# Substitutions in an antibody Fv against a Kribbella LytR protein

Target, the LytR cell envelope-related transcriptional attenuator from Kribbella: MPSSAPASEPTPTTAPSTGASIPPSERPAVEMYNNTSRKGLAEDVSIRARQAGWTVAGADNWHGKIVGSTVYYPPGMQSEAAQLAKDIAISRTKDALANMKKDRLTVILTTDYAG

Starting Fv: VH: QVQLVQSGAEVKKPGSSVKVSCKASGGTFREFVISWVRQAPGQGLEWMGWINVYEDYTNYAQKFQGRVIITADESSNTAYMELNSLKSEDTAVYYCAKDKDDFSISGSGSSSDVLDIWGQGTMVTVSS VL: DIVLTQTPLSLPVSLGDQASISCRSSQSLLNDDGETYLHWYLQKPGQSPKLLIYKVSDRASGVPDRFSGSGSGTDFTLKISRVEAEDLGVYFCSQEGLKKPITFGAGTKLELK

Here is the predicted structure of the unmutated complex.
């Protein structure tokens, strides 16, 4: 998937990349959480997600013991999680934890996040 | 609700190993973070390490690095702590404990990283 | 590692007394999110520890309101307004930061005079 960086729109001449885009109207909301000491990280990544066409319903801090930045998805939203993960440069997706909302994607950012 | 039941007391010789089990009932074991904490007779509490079961991700106190192995088996809802190369100083009660999983994404704040449910303890005696 | 220093190590009381236990950390426990992850446990004789207070002042489920916690930065206090027999035992403070190992204070034994 192309980055959100400003760029010209070249004519596609290569094999199509995988991952046809899910229309923004069909995407669930996103909640964004900062599990780092980097102030403002959840807000910054939320801007990136919105630029990619996602609705970010909230951003906040969270503390827990996870190995890396992750997009969590409830049942039936794995494709949406995969697209969000690509759009915000996260490699991990996992099933939502029991306390996560069932109608949206949850992103937790950890110190591994590079952008 | 959530309960942690540990294996029975053990008597070990110096140089041997011990593996203590911690079986969970209630809750969703695969989402637990389990810590192991020991208490030598008449002494305070000493954290040994934790495992995030879902992540299969462990963190050990530096003092025990290289001697402790913490594992989990989701099929049996059981966490294990193995301590190798036992010495008389390892005589202690060994506890497993679960992190509080009061995880709330709907409000501001974060989950508490505090041990809210404890096993009954396992006495390990190391003597010649 | 963060060192937690509890005072006193032994606190003799009569039932009905007010009791106060101190926990001082070797560095500030204020996290970047504005929260402080300082906790208190009670270990009654012959039992495993039980969570009493978390995040400085929040009482765990079932803990009576005669227990209160306070403090900030490096200095924290647990108070018991009227000691009851069931309150006797050893009190431990603990801390867990995002990237720091869990540490415990040495404990304060609350015992009858």

The site comprised the target loop from Trp62 to Val67 and a second stretch from Arg92 to Asn99. The heavy chain reached both, while the light chain sat mainly around target His63. Numbering is sequential along each chain and follows no antibody scheme. All structures and binding outcomes here were predicted by computer, not measured.

Each trial was made on the best design so far, called the parent, and compared with it. Substitutions were carried forward only where stated.

1. Heavy-chain G107D changed a CDR-H3 glycine that grazed target Asp60. The substitution was predicted to be neutral, and the parent stayed. The aspartate also only brushed Asp60, probably too lightly for the like charges to matter, and heavy-chain Ile105 gained a contact with target Gly58.

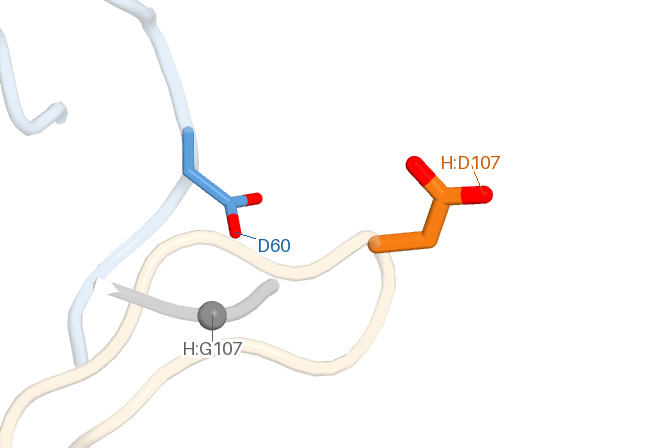
Heavy-chain G107D near target Asp60, with the old side chain in gray overlaid on the new pose, the new one in orange and the target in blue. Only one of the repeated predictions is pictured each time, with dashes for its possible hydrogen bonds; the discussion ignores those that don't recur across predictions.

2. Heavy-chain E55N + S110G altered CDR-H2 and CDR-H3. Glu55 had rested on target Ile66 and formed a salt bridge with target Arg92, while Ser110 lay against target Trp62 and His63. The variant came out far behind in the prediction. It could not be placed reliably on the target. Loss of the charge pair was a plausible cause, though the two substitutions were not separated.

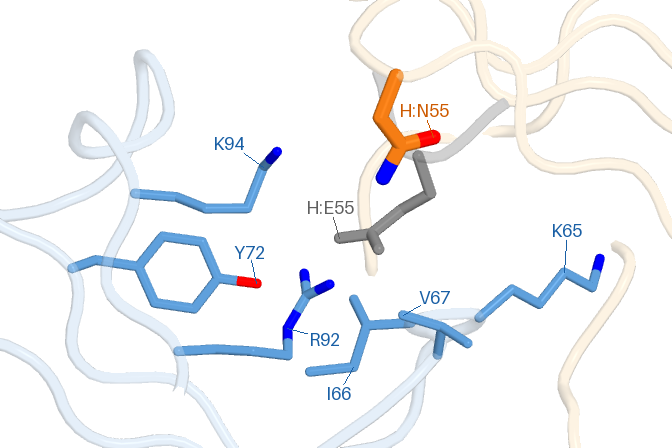
Heavy-chain E55N, overlaid on the parent's pose, with target Ile66, Val67, Tyr72 and Arg92.

3. In heavy-chain Y54H + G107M, the outgoing CDR-H2 tyrosine had contacted target Lys94 and Leu97 and hydrogen-bonded to the backbone of target Asp95. Gly107 had just reached target Asp60. The modelled interaction got stronger, and the variant became the parent. His54 kept the tyrosine's contacts and also packed against Asp95, whereas Met107 found no stable partner. The pose shifted, adding a salt bridge from heavy-chain Arg30 to target Asp95 and a hydrogen bond from heavy-chain Glu55 to the backbone of target Val67. The smaller ring may have allowed a closer fit, but an indirect effect of Met107 remained possible.

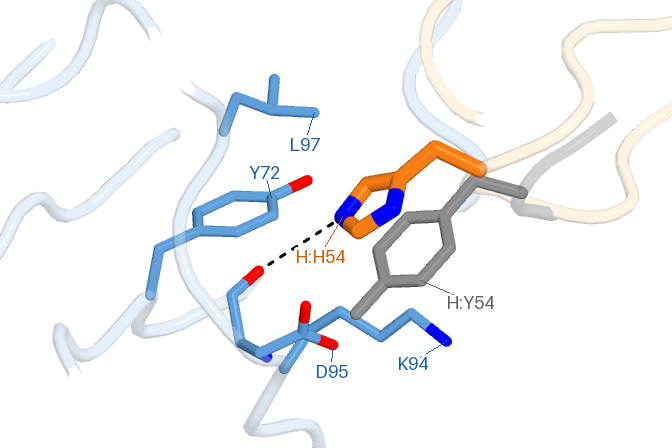
Heavy-chain Y54H with target Tyr72, Lys94, Asp95 and Leu97.

4. Heavy-chain W50Y + light-chain D33E replaced a CDR-H2 tryptophan lying against target Lys65 and a CDR-L1 aspartate touching target His63. The result was expected to be a much weaker binder. No dependable pose emerged. Both exchanges preserved chemical class, which suggested that size or shape mattered at one or both positions.

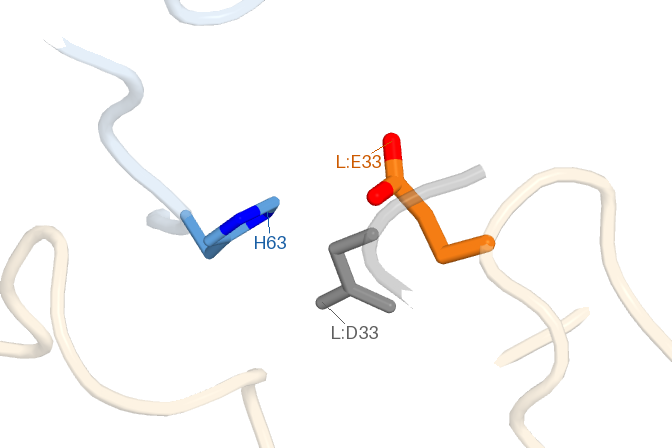
Light-chain D33E beside target His63.

5. Heavy-chain V33T + light-chain D33S involved the same target residues, with Val33 of CDR-H1 touching Lys65 and Asp33 touching His63. The pair was predicted to be strongly deleterious. Thr33 still met Lys65, but Ser33 had no lasting contact, and light-chain Leu98 also came away from His63. Serine may have been too short to support the histidine, although the added polarity of threonine could also have contributed.

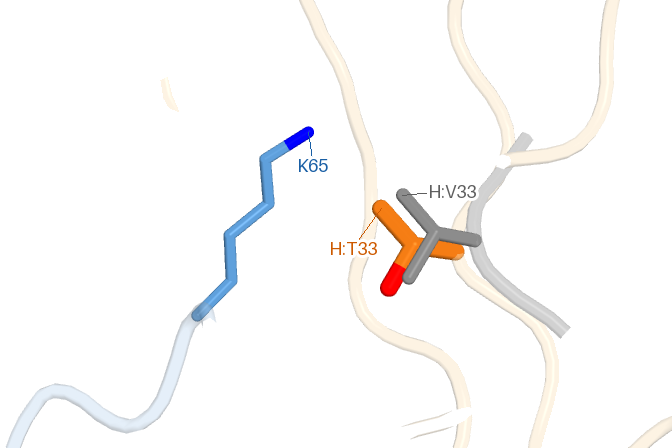
Heavy-chain V33T beside target Lys65.

6. Heavy-chain H54Y + I105S restored tyrosine where His54 contacted target Lys94, Asp95 and Leu97, and replaced a CDR-H3 isoleucine resting on target Trp62. The modelled interaction got weaker. Tyr54 kept the backbone hydrogen bond to Asp95 but not the packing against it, and Ser105 only skimmed target Asn99. This fitted a preference for histidine at position 54 without isolating it.

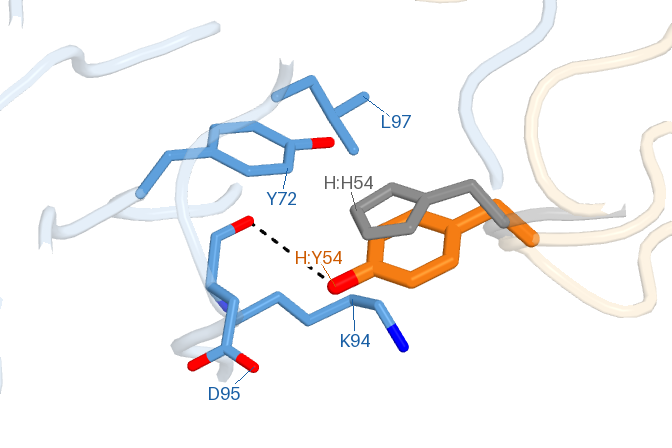
Heavy-chain H54Y with target Tyr72, Lys94, Asp95 and Leu97.

7. Heavy-chain F103L + light-chain D33S changed a CDR-H3 phenylalanine, then in slight contact with target Asn99, and the aspartate beside target His63. This design came out behind the parent in the prediction. Leu103 settled against target Ile66 and Leu97, but Ser33 again lost His63, and heavy-chain Glu55 lost its bond to target Val67. Those losses may have outweighed the new hydrophobic packing.

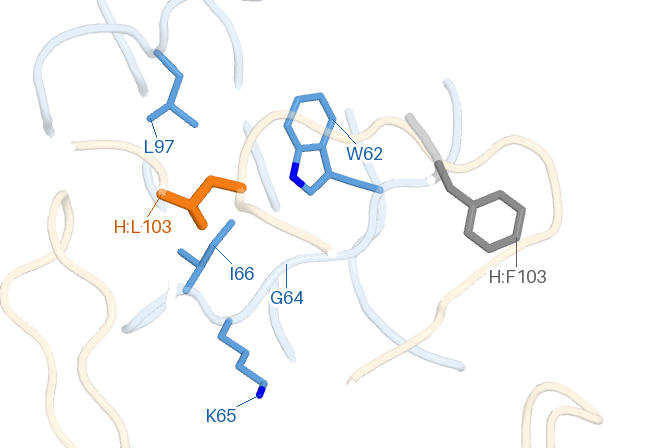
Heavy-chain F103L with target Trp62, Ile66 and Leu97, the parent overlaid on the new pose.

8. Heavy-chain Y57W + light-chain L98D enlarged a CDR-H2 ring lying along target Lys65, Ile66 and Val67, and put a charge in place of a CDR-L3 leucine touching target His63. The combination was predicted to be deleterious. Trp57 covered the same residues, while Asp98 held no steady contact. Lost nonpolar packing on His63 was the more visible explanation, though the bulkier ring could not be excluded.

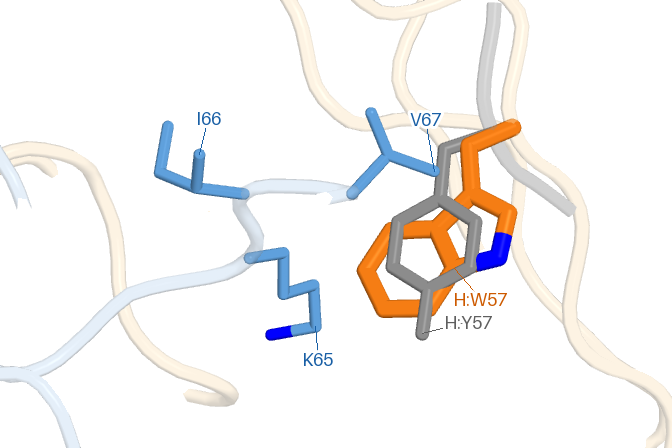
Heavy-chain Y57W along target Lys65, Ile66 and Val67.

9. Heavy-chain E55I + S108I introduced two isoleucines. On the target, Glu55 had packed against Ile66, paired with Arg92, and hydrogen-bonded to Tyr72 and the Val67 backbone. Ser108, in CDR-H3, had no regular partner. The modelled interaction got far weaker, and the pose was uncertain. As in trial 2, removal of the carboxylate was the likely cause, since an isoleucine side chain can form neither salt bridges nor hydrogen bonds. The second substitution again prevented a firm assignment.

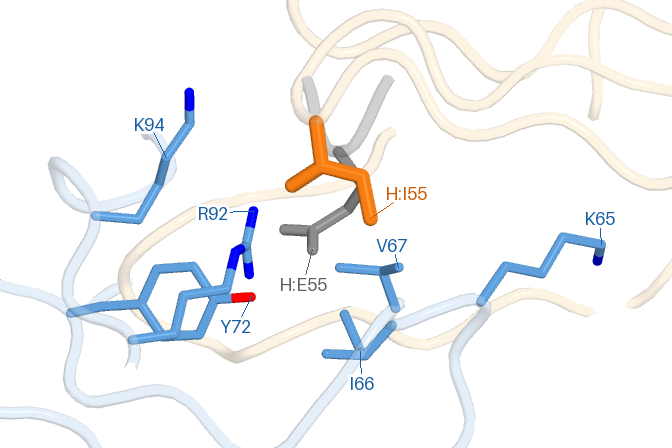
Heavy-chain E55I, overlaid on the parent's pose, with target Ile66, Val67, Tyr72 and Arg92.

10. Heavy-chain I105G removed the side chain that leaned on target Trp62. It came out ahead in the prediction and was carried forward. The Gly105 backbone hydrogen-bonded to target Asn99, and heavy-chain Ser106 made a backbone-to-backbone bond with target His63. Packing was lost between heavy-chain Glu31 and target Ala98, and between light-chain Leu98 and target His63. Glycine's flexibility probably let CDR-H3 turn its backbone toward the target.

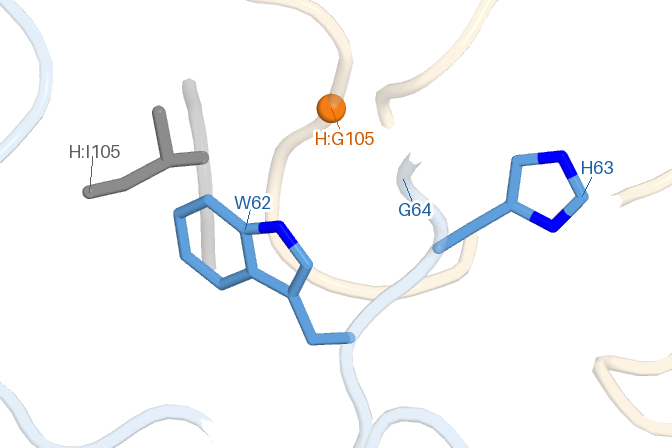
Heavy-chain I105G with target Trp62, His63 and Gly64, the parent overlaid on the new pose.

11. Heavy-chain F103H + light-chain K99D replaced a phenylalanine that by now contacted target Ile66, Leu97 and Asn99, and a CDR-L3 lysine that grazed target Thr111. The pair was predicted to be beneficial and passed into the parent. His103 touched only Asn99, and light-chain Asp99 had no persistent contact. Heavy-chain His54 regained packing against target Asp95, as did light-chain Leu98 against target His63. The benefit may have been indirect, since neither new residue's own contacts explained it.

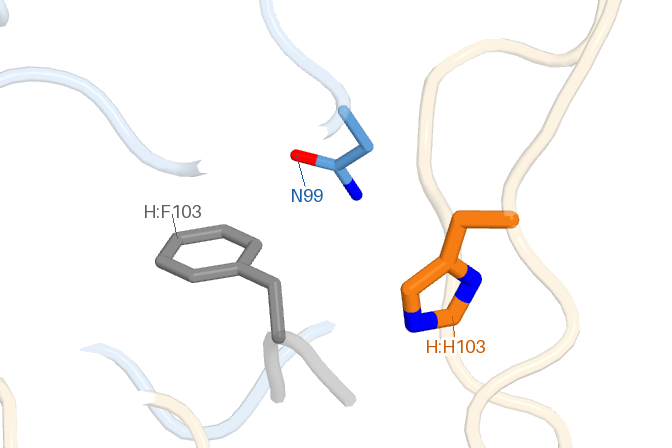
Heavy-chain F103H beside target Asn99, the parent overlaid on the new pose.

12. Heavy-chain W50F shrank the ring lying against target Lys65. The variant was expected to be a weaker binder. Phe50 still touched the lysine, but light-chain Asp33 lost a hydrogen bond to target His63. The broader indole may have held this target loop in position for the light chain.

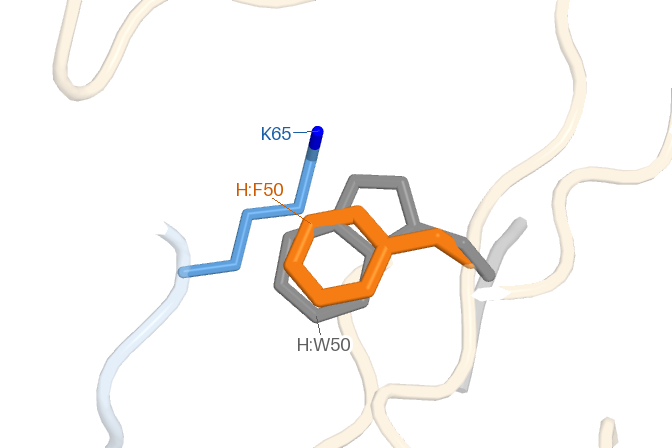
Heavy-chain W50F beside target Lys65.

13. Heavy-chain W50F + light-chain Y37F combined the same change at target Lys65 with removal of the hydroxyl from a CDR-L1 tyrosine, which had both packed against and hydrogen-bonded to target His63. The prediction put it behind the parent. Both phenylalanines kept their packing, but His63 lost its hydrogen bonds to light-chain position 37 and heavy-chain Asp113. Because W50F alone was already unfavorable, the cost of Y37F remained unclear.

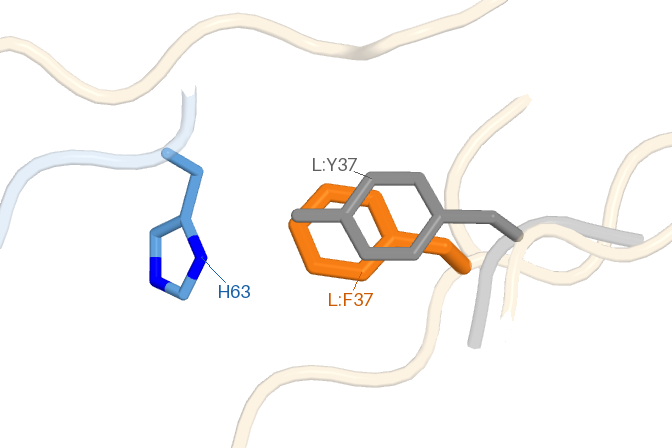
Light-chain Y37F beside target His63.

14. Heavy-chain S111E changed a CDR-H3 serine in marginal contact with target His63. The modelled interaction was essentially unchanged, and the parent was kept. Glu111 made no consistent contact, which suggested that its charge was accommodated outside the interface.

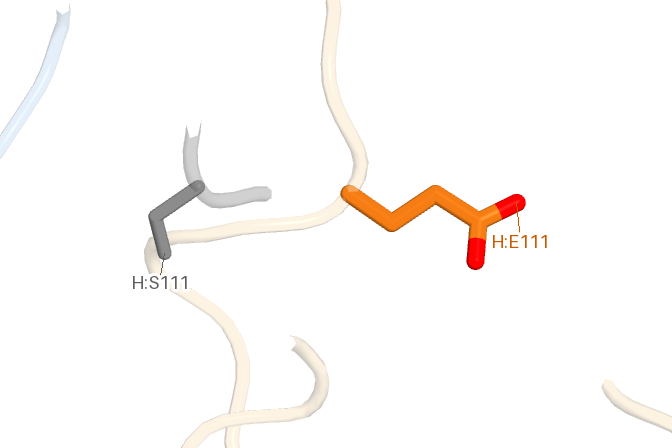
Heavy-chain S111E, the parent overlaid on the new pose, with no target residue near enough to draw.

15. Heavy-chain W50F + light-chain N31D again replaced the tryptophan on target Lys65, this time along with a CDR-L1 asparagine that brushed target His63. The pair was predicted to be deleterious. Both new residues kept those contacts, but the pose shifted. Light-chain Asp33 traded its hydrogen bond to His63 for packing against target Asn61, and light-chain Leu98 left target Gly64 and met target Asn35 and Thr36. As in trial 12, the smaller ring may have unsettled the bonding around His63.

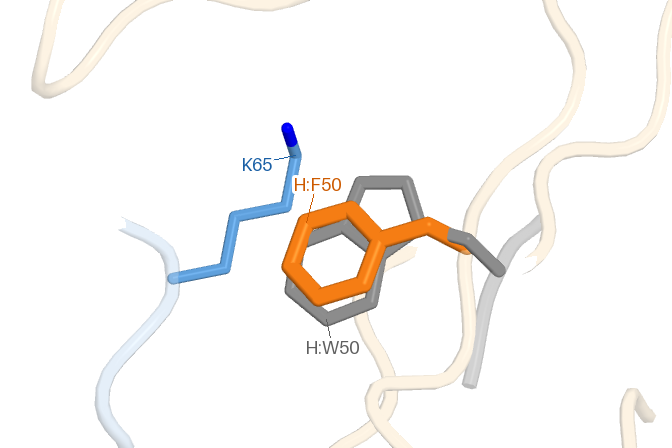
Heavy-chain W50F with target Lys65.

The best design came from trial 11 and carried heavy-chain Y54H + F103H + I105G + G107M and light-chain K99D. It was expected to be a far stronger binder than the starting Fv, and its interface was predicted with confidence.

Final Fv: VH: QVQLVQSGAEVKKPGSSVKVSCKASGGTFREFVISWVRQAPGQGLEWMGWINVHEDYTNYAQKFQGRVIITADESSNTAYMELNSLKSEDTAVYYCAKDKDDHSGSMSGSSSDVLDIWGQGTMVTVSS VL: DIVLTQTPLSLPVSLGDQASISCRSSQSLLNDDGETYLHWYLQKPGQSPKLLIYKVSDRASGVPDRFSGSGSGTDFTLKISRVEAEDLGVYFCSQEGLDKPITFGAGTKLELK

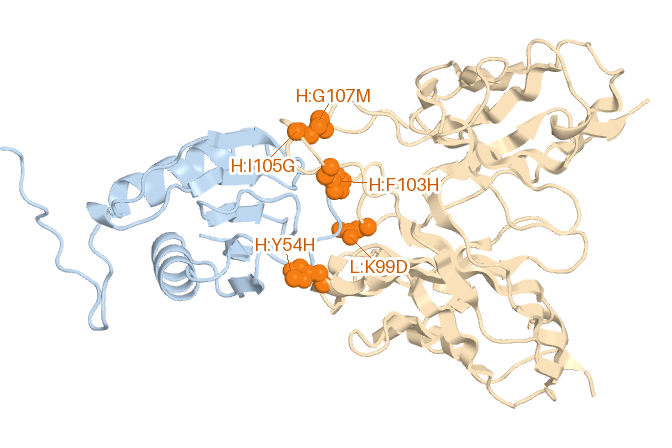
The final complex, with the target in pale blue, the Fv in pale orange and the side chains that differ from the start as orange spheres.

The predictions favored a binder that enclosed target His63 and Lys65 with aromatic and acidic side chains. Lys65 lay against heavy-chain Trp50 and Tyr57 and paired with heavy-chain Asp113 and light-chain Glu96. His63 was hydrogen-bonded by light-chain Asp33 and Tyr37 and heavy-chain Asp113, with light-chain Leu98 supplying nonpolar packing.

Along the second stretch they favored complementary charges, with heavy-chain Glu55 facing target Arg92 and heavy-chain Arg30 facing target Asp95, beside the compact ring of heavy-chain His54. In CDR-H3, glycine at position 105 was the only gain isolated by a single substitution, while positions 107 and 111 tolerated change.

The clearest thing to avoid was a smaller ring at heavy-chain position 50. On the evidence of paired substitutions, the predictions also disfavored removing the carboxylate of heavy-chain Glu55, lengthening or shortening light-chain Asp33, and putting an acid in place of light-chain Leu98.